# Fitting an antibody Fv to a nuclear transport factor 2 family protein

The site on this nuclear transport factor 2 family protein from Hydrogenophaga posed a mixed chemical problem. Its helices and strands placed small nonpolar patches among charges, amides and exposed backbone, so a binder had to bury the former while replacing the water that satisfied the latter.

Target sequence: MTPLEHARELIERFIRAVNNGDADAAQRCLTPDVQLVFPGPTRFQRVADFLALSGPRYQRVAYTYGAMELAQSHQGHTVVFAQGTVSGVFANDQAFDGVRYIDRFDIDNGLIASKEVWSDMADRMRRLGV

Starting Fv: VH: QITLKESGPTLVKPTQTLTLTCTFSGFSLDKIYQGVSWIRQPPGKALEWLASIQRKDKKDYNPSLKSRLTVTKDTSKNQVVLTMTNMDPVDTATYYCARGVQFTPDYWGQGTLVTVSS VL: DIQMTQSPSSLSTSVGDRVTITCRASQDVLIGLAWYQQKPGKAPKLLIYDASTLQSGVASRFSGSGSGTDFTFTISSLQPEDVATYFCQQAGRKYLTFGQGTKLEIK

Predicted structure:
């Protein structure tokens, strides 16, 4: 498998576990000292902590996969940029779709060492009064 | 291991109220994204979603049947109860309960056939 | 409500053949589409969710693709144990709806 194919498989496994609320399976995709960085910024090392804070926002969330692009960091580490959209239903029953995001993943020895998220979610929530 | 099982009457007379209980194990309705759905299948026909229930007592009903349906839960017993009023022979079907993650049923009970006839 | 239309309604083909079943939603359901296998007298079994994600423990010969309104389910090489009825189900919008099913048989 190519480096991108390995990284895609890892990232897809991670995202599926998060979307299923399976924090333990998601954590197994990460390095012990991982940084998960969300807009704000808000930082977590544990998927369970992220789900406890963010999960109650939604009744449903669906992740749309798009293109993934392989890159190297300035220090030569494997980096993947993944973009797509997210849709679902907020806890107050308001539906949403087409929320754009892009994630940067740093990959270290077959595990996710960091994930940084840029998204339109805050803007969408503000527009909807959520 | 996730399991679900439907229980209740297998024969109901027209106009009566059907009450079915789903008893489950291996997951909790207090967990994020977890839900239970009731889905029926008339013999030889397509599956039809009836109702769903999630954490914090969030309920959704099929709009065409909403006036006849009530779904409730007892999290201490790992049970979900469906009530369907004014049963008619066209409601004869196998009734399933299923665990859903974000409204995608992934584990199903065996189903129970409910026959509505005089 | 969102109507799901499957094609074909039935299909008869040979072991080893590629099988393709399509599902069309009456409205955009994004990637919120699942595929199920159902054998007579049994509950449905989830094969694919989110249009293309294989459920744990499902054989790799099953695959799905598509987004929006048009979705495809594929069996890359038909096996004898794949004789069943296959359903699509949308979960991208509120109020789950199911396709009418495709009955798959071996010649």
């Amino acid at each position: 498998m190519t480096p991108l194919e390995h990284a895609r498989e890892l990232i897809e496994r991670f995202i599926r576990a998060v979307n299923n609320g399976d924090a333990d399976a998601a954590q197994r995709c990460l390095t012990p000292d991982v940084q998960l960085v969300f807009p704000g910024p808000t930082r977590f090392q544990r998927v369970a902590d992220f789900l406890a804070l963010s999960g109650p926002r939604y009744q449903r969330v669906a992740y749309t996969y798009g293109a993934m692009e392989l890159a190297q960091s300035h220090q030569g580490h494997t980096v993947v940029f993944a973009q797509g959209t997210v849709s679902g239903v907020f806890a107050n029953d308001q539906a949403f779709d087409g929320v754009r995001y892009i994630d940067r993943f740093d990959i270290d020895n077959g595990l996710i060492a960091s994930k940084e998220v840029w998204s339109d979610m805050a803007d969408r929530m503000r527009r909807l009064g959520v | 291991q996730i399991t679900l099982k439907e229980s209740g009457p297998t024969l109901v007379k027209p106009t009566q109220t059907l009450t079915l209980t789903c008893t489950f194990s291996g997951f909790s309705l207090d967990k994020i994204y977890q839900g239970v759905s009731w889905i029926r299948q008339p013999p030889g026909k397509a599956l039809e979603w009836l109702a769903s229930i999630q954490r914090k007592d969030k309920k959704d009903y099929n709009p065409s049947l909403k006036s006849r349906l009530t779904v409730t839960k007892d999290t201490s017993k790992n049970q979900v109860v469906l009530t369907m009023t004014n049963m008619d022979p066209v409601d004869t079907a196998t009734y399933y309960c299923a665990r859903g993650v974000q409204f995608t049923p992934d584990y199903w009970g065996q189903g129970t056939l409910v026959t509505v006839s005089s | 409500d969102i109507q799901m239309t499957q094609s074909p309604s039935s299909l008869s083909t040979s072991v080893g053949d590629r099988v393709t079943i399509t599902c069309r939603a009456s409205q955009d359901v994004l990637i919120g589409l699942a595929w199920y296998q159902q054998k007579p007298g049994k509950a449905p079994k989830l094969l694919i969710y989110d249009a293309s994600t294989l459920q744990s423990g499902v054989a790799s010969r099953f695959s799905g693709s598509g987004s929006g309104t048009d979705f495809t389910f594929t069996i890359s090489s038909l096996q004898p144990e794949d004789v069943a009825t296959y359903f699509c189900q949308q979960a991208g919008r509120k109020y789950l709806t199911f396709g009418q099913g495709t009955k798959l048989e071996i010649k």

All structures and binding effects described here were computed by prediction, and none was measured in a laboratory. HC and LC mark the binder's heavy and light chains, each numbered sequentially.

In the starting model, HC Q102 hydrogen-bonded to the backbone of target N19 and V61, while the backbones of HC Q102 and LC A91 engaged target R60. Each design was built on and compared with the best so far, called the reference.

## 1. HC V101L and LC L30E

Replacing V with L at HC position 101 and L with E at LC position 30 reduced predicted binding. HC V101 had rested against target N20, and LC L30 had grazed target D97. No reliable pose emerged. Crowding near N20 or repulsion from D97 was plausible, but the replacements could not be judged separately.

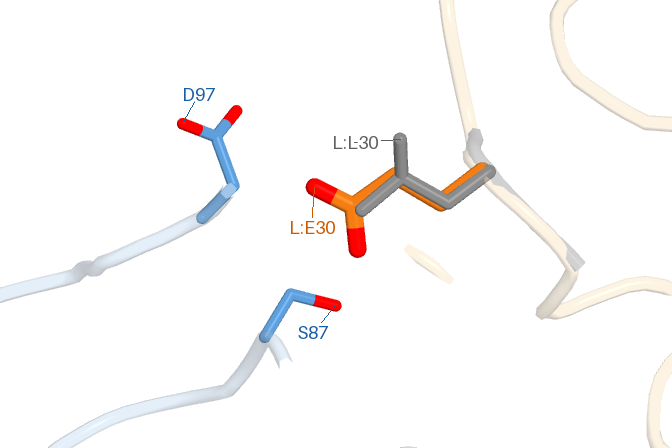
LC L30E overlaid on the reference pose near target S87 and D97, with the old side chain gray, the new one orange and target residues blue. Throughout, dashed lines are the polar contacts of just the one model drawn; only those that persist from model to model count as bonds in the text.

## 2. HC Y33L and HC K58A

With Y to L at HC position 33 and K to A at HC position 58, the design scored below the reference. The tyrosine had covered target N19, G21 and V61, whereas the lysine had hardly reached target Q59. Losing the broad ring may have mattered, but the paired replacements and an uncertain pose left the cause open.

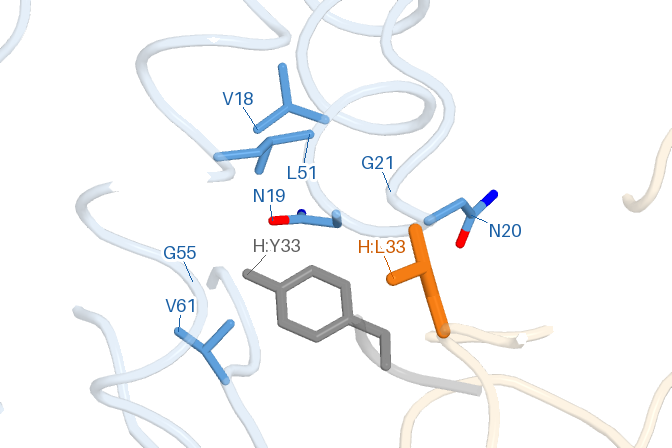
HC Y33L overlaid on the reference pose near target N19, G21 and V61.

## 3. HC I32Y

I to Y at HC position 32 greatly improved predicted binding. In this first heavy-chain loop, isoleucine had met only target G55, while tyrosine spread across target L51, A52, G55 and P56. A flat ring probably suited this largely nonpolar helical patch, where small residues allow a close approach. This design became the reference.

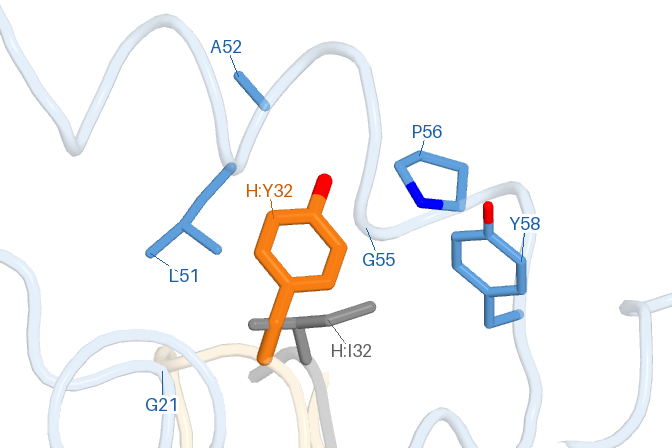
HC I32Y beside target L51, A52, G55 and P56.

## 4. LC D50N and LC G92N

D to N at LC position 50, together with G to N at LC position 92, was predicted to be severely damaging. LC D50 had formed a salt bridge with target R60, and LC G92 had lightly brushed target R60 and V89. The variant could not be placed confidently. Neutralizing the arginine's partner was a likely cost, though it was not isolated.

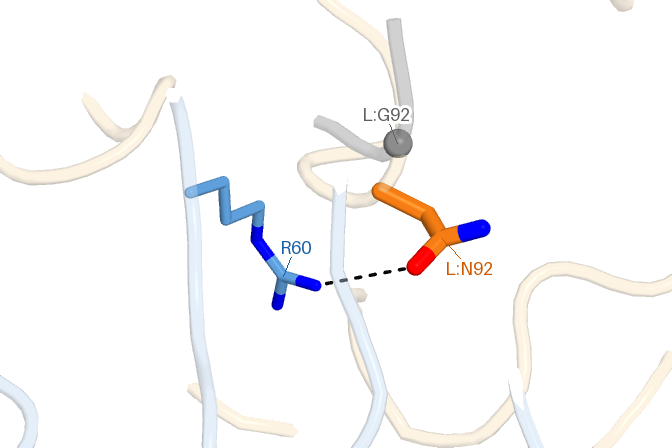
LC G92N beside target R60.

## 5. HC Q34R

Predicted binding was reduced by Q to R at HC position 34. Both side chains hydrogen-bonded to the backbone of target N20, and HC Y33 gained contact with target G21, so the contacts did not explain the decline.

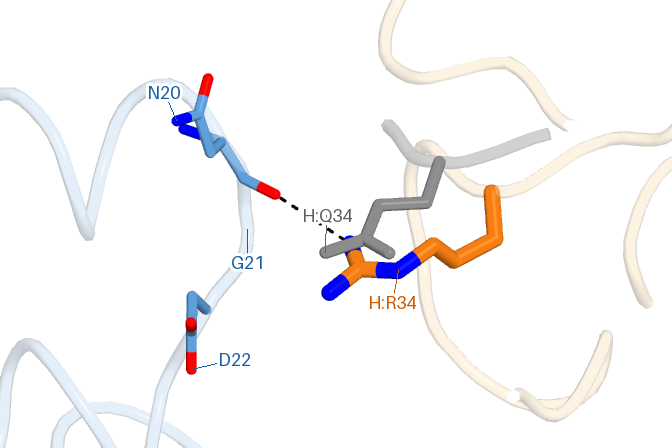
HC Q34R near target N20, G21 and D22.

## 6. LC Y49W and LC G92L

Y to W at LC position 49 plus G to L at LC position 92 scored above the reference. At framework position 49, a hydrogen bond to target R16 gave way to packing against target A62 and T64. Leucine reached target V89 and A95, a nonpolar surface that glycine had no side chain to cover. LC L30 also gained contact with target A95 and F96, and LC I31 with target S87. Both replacements were carried forward, although this comparison could not divide the credit.

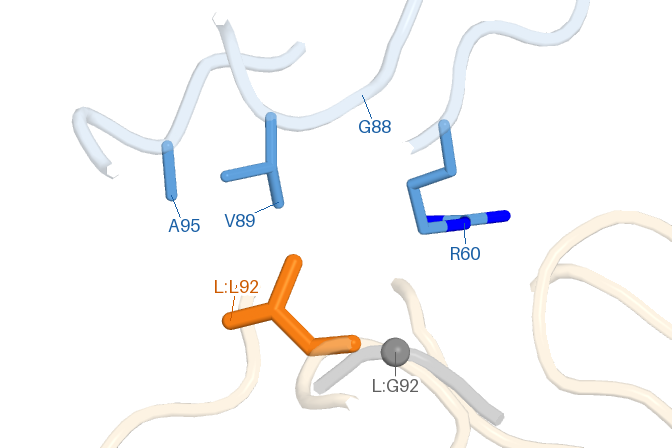
LC G92L among target R60, G88, V89 and A95.

## 7. HC F103D

F to D at HC position 103 sharply reduced predicted binding. The phenylalanine, in the third heavy-chain loop, had lain against target Q59 and R60; aspartate yielded no dependable pose. Since R60 already paired with LC D50, another acid may have paid the cost of shedding water with little return.

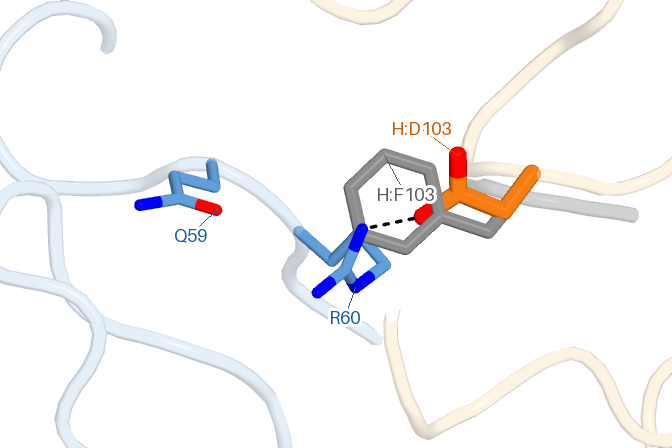
HC F103D beside target Q59 and R60.

## 8. HC K31T

K to T at HC position 31 left predicted binding essentially unchanged. Lysine had skimmed target G21 and D22, and threonine settled against G21. Elsewhere, LC W49 lost contact with target A62, LC S56 with target R16, and LC D50 lost a hydrogen bond to target S87. Gains and losses may have cancelled, and the reference kept lysine.

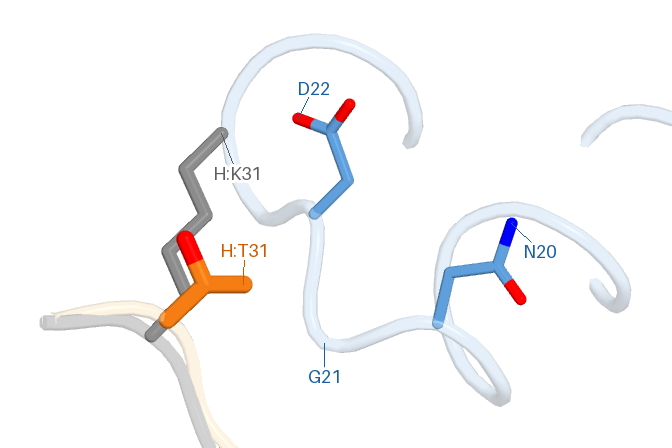
HC K31T near target N20, G21 and D22.

## 9. HC F103N

F to N at HC position 103 was predicted to be tolerated, scoring about level with the reference. Packing against target Q59 and R60 dwindled to a faint touch on R60. HC K31 gained contact with target G21 and D22, HC Y33 traded target G55 for N19, and LC L30 left target A95 and F96. The ring thus appeared replaceable, perhaps through compensation elsewhere, but phenylalanine stayed.

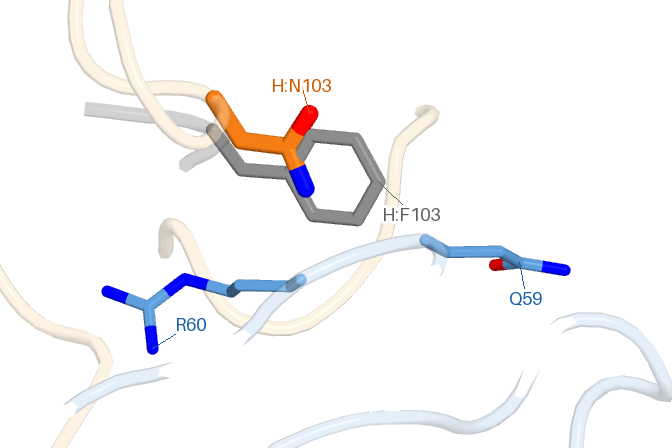
HC F103N beside target Q59 and R60.

## 10. LC L30I

The design with L to I at LC position 30 scored far below the reference. Leucine had spanned target A95, F96 and D97; isoleucine retained only D97. LC I31 gained contact with target R60, but the salt bridge from LC D50 to R60 disappeared, as did the HC Q34 hydrogen bond to target N20 and the LC W49 contact with target A62. Branching closer to the backbone may have shifted how the whole Fv sat.

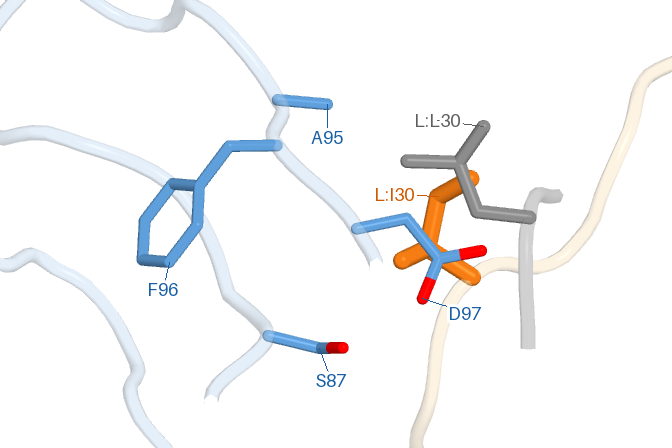
LC L30I near target S87, A95, F96 and D97.

## 11. HC F103T

F to T at HC position 103 was predicted to be highly damaging. Like asparagine, threonine scarcely reached target R60, and LC L30 lost target A95 and F96. Here, however, HC Q34 also lost its hydrogen bond to the backbone of target N20. The comparison suggested a problem with threonine's branched shape, beyond removal of the ring.

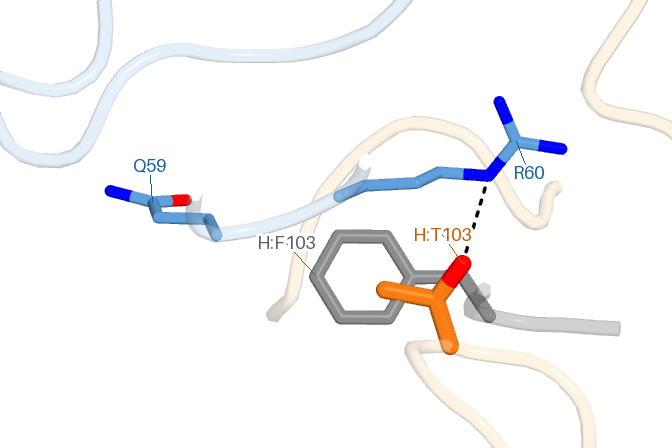
HC F103T beside target Q59 and R60.

## 12. HC Q102N and HC F103N

Combining Q to N at HC position 102 with F to N at HC position 103 reduced predicted binding. HC N102 still leaned on target R60 but lacked glutamine's hydrogen bonds to target N19, R60 and V61. HC N103 made only marginal contact with R60, and LC W49 lost target A62. Because F103N alone had been tolerated, the likely cause was the shorter amide at position 102 failing to reach the target backbone.

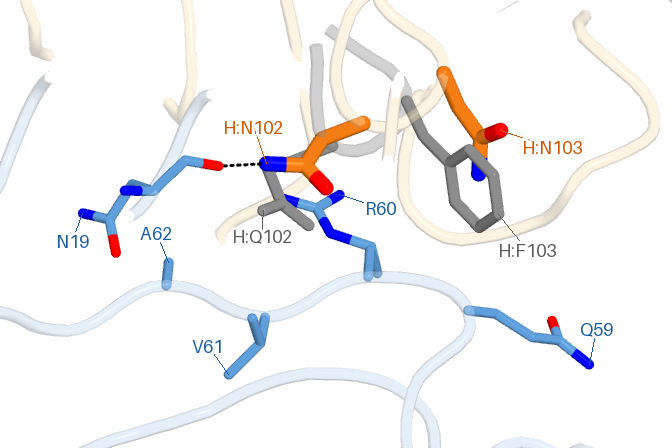
HC Q102N and HC F103N near target N19, Q59, R60 and V61.

## 13. HC F103E

Predicted binding was greatly reduced by F to E at HC position 103. With the ring against target Q59 and R60 replaced, no trustworthy pose remained. Glutamate's extra length did not rescue the acid, which suggested that negative charge was unwelcome here.

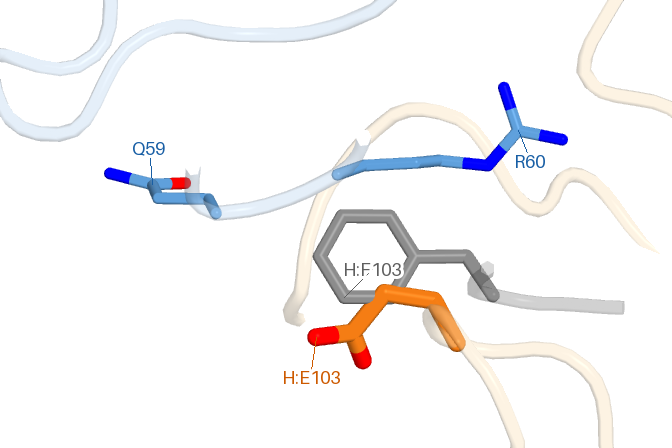
HC F103E beside target Q59 and R60.

## 14. LC W49Y

W to Y at LC position 49 was predicted to be advantageous. Tryptophan had contacted target A62 and T64, whereas the restored tyrosine merely grazed target R16. HC Y33 exchanged target G55 for N19, and LC L30 lost target A95 and F96. These contacts did not readily explain the gain. Tyrosine was kept, leaving LC G92L as the only difference from design 3 and identifying it as the useful replacement in design 6.

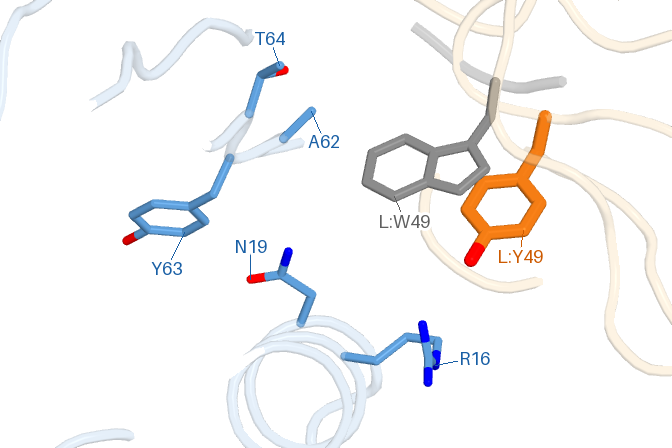
LC W49Y near target R16, A62 and T64.

## What the predictions favored

Design 14 was the best overall and scored far above the start, differing only by I to Y at HC position 32 and G to L at LC position 92.

Final Fv: VH: QITLKESGPTLVKPTQTLTLTCTFSGFSLDKYYQGVSWIRQPPGKALEWLASIQRKDKKDYNPSLKSRLTVTKDTSKNQVVLTMTNMDPVDTATYYCARGVQFTPDYWGQGTLVTVSS VL: DIQMTQSPSSLSTSVGDRVTITCRASQDVLIGLAWYQQKPGKAPKLLIYDASTLQSGVASRFSGSGSGTDFTFTISSLQPEDVATYFCQQALRKYLTFGQGTKLEIK

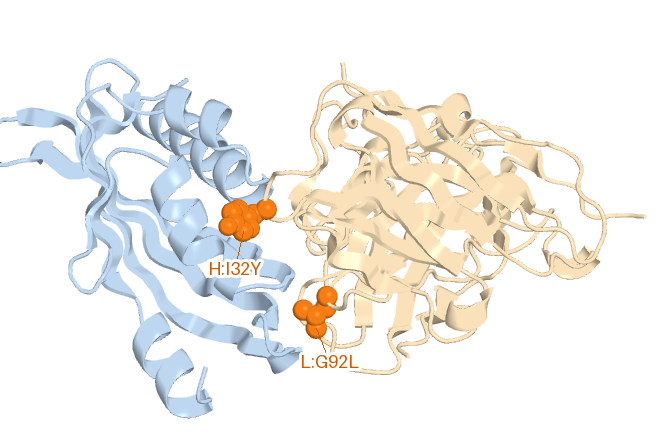
The final complex, with the target pale blue, the binder pale orange and side chains differing from the start as orange spheres.

The confidently modelled interface had a polar center. Target R60 paired with the acid of LC D50 and the backbones of HC Q102 and LC A91, while the long, neutral amides of HC Q102 and Q34 reached the target backbone. LC R93 added a salt bridge to target D93.

Around this center, the predictions favored an aromatic ring at HC 32 over the target helix and leucine at LC 92 against target G88 and V89. They also supported keeping LC L30 and Y49 and, less directly, HC Y33 and V101. HC 103 accepted phenylalanine or asparagine.

The predictions argued against acids or threonine at HC 103, arginine at HC 34, isoleucine at LC 30 and, from paired replacements, shortening HC Q102 or neutralizing LC D50. Overall, they favored covering the target's small nonpolar patches while preserving the polar network around R60.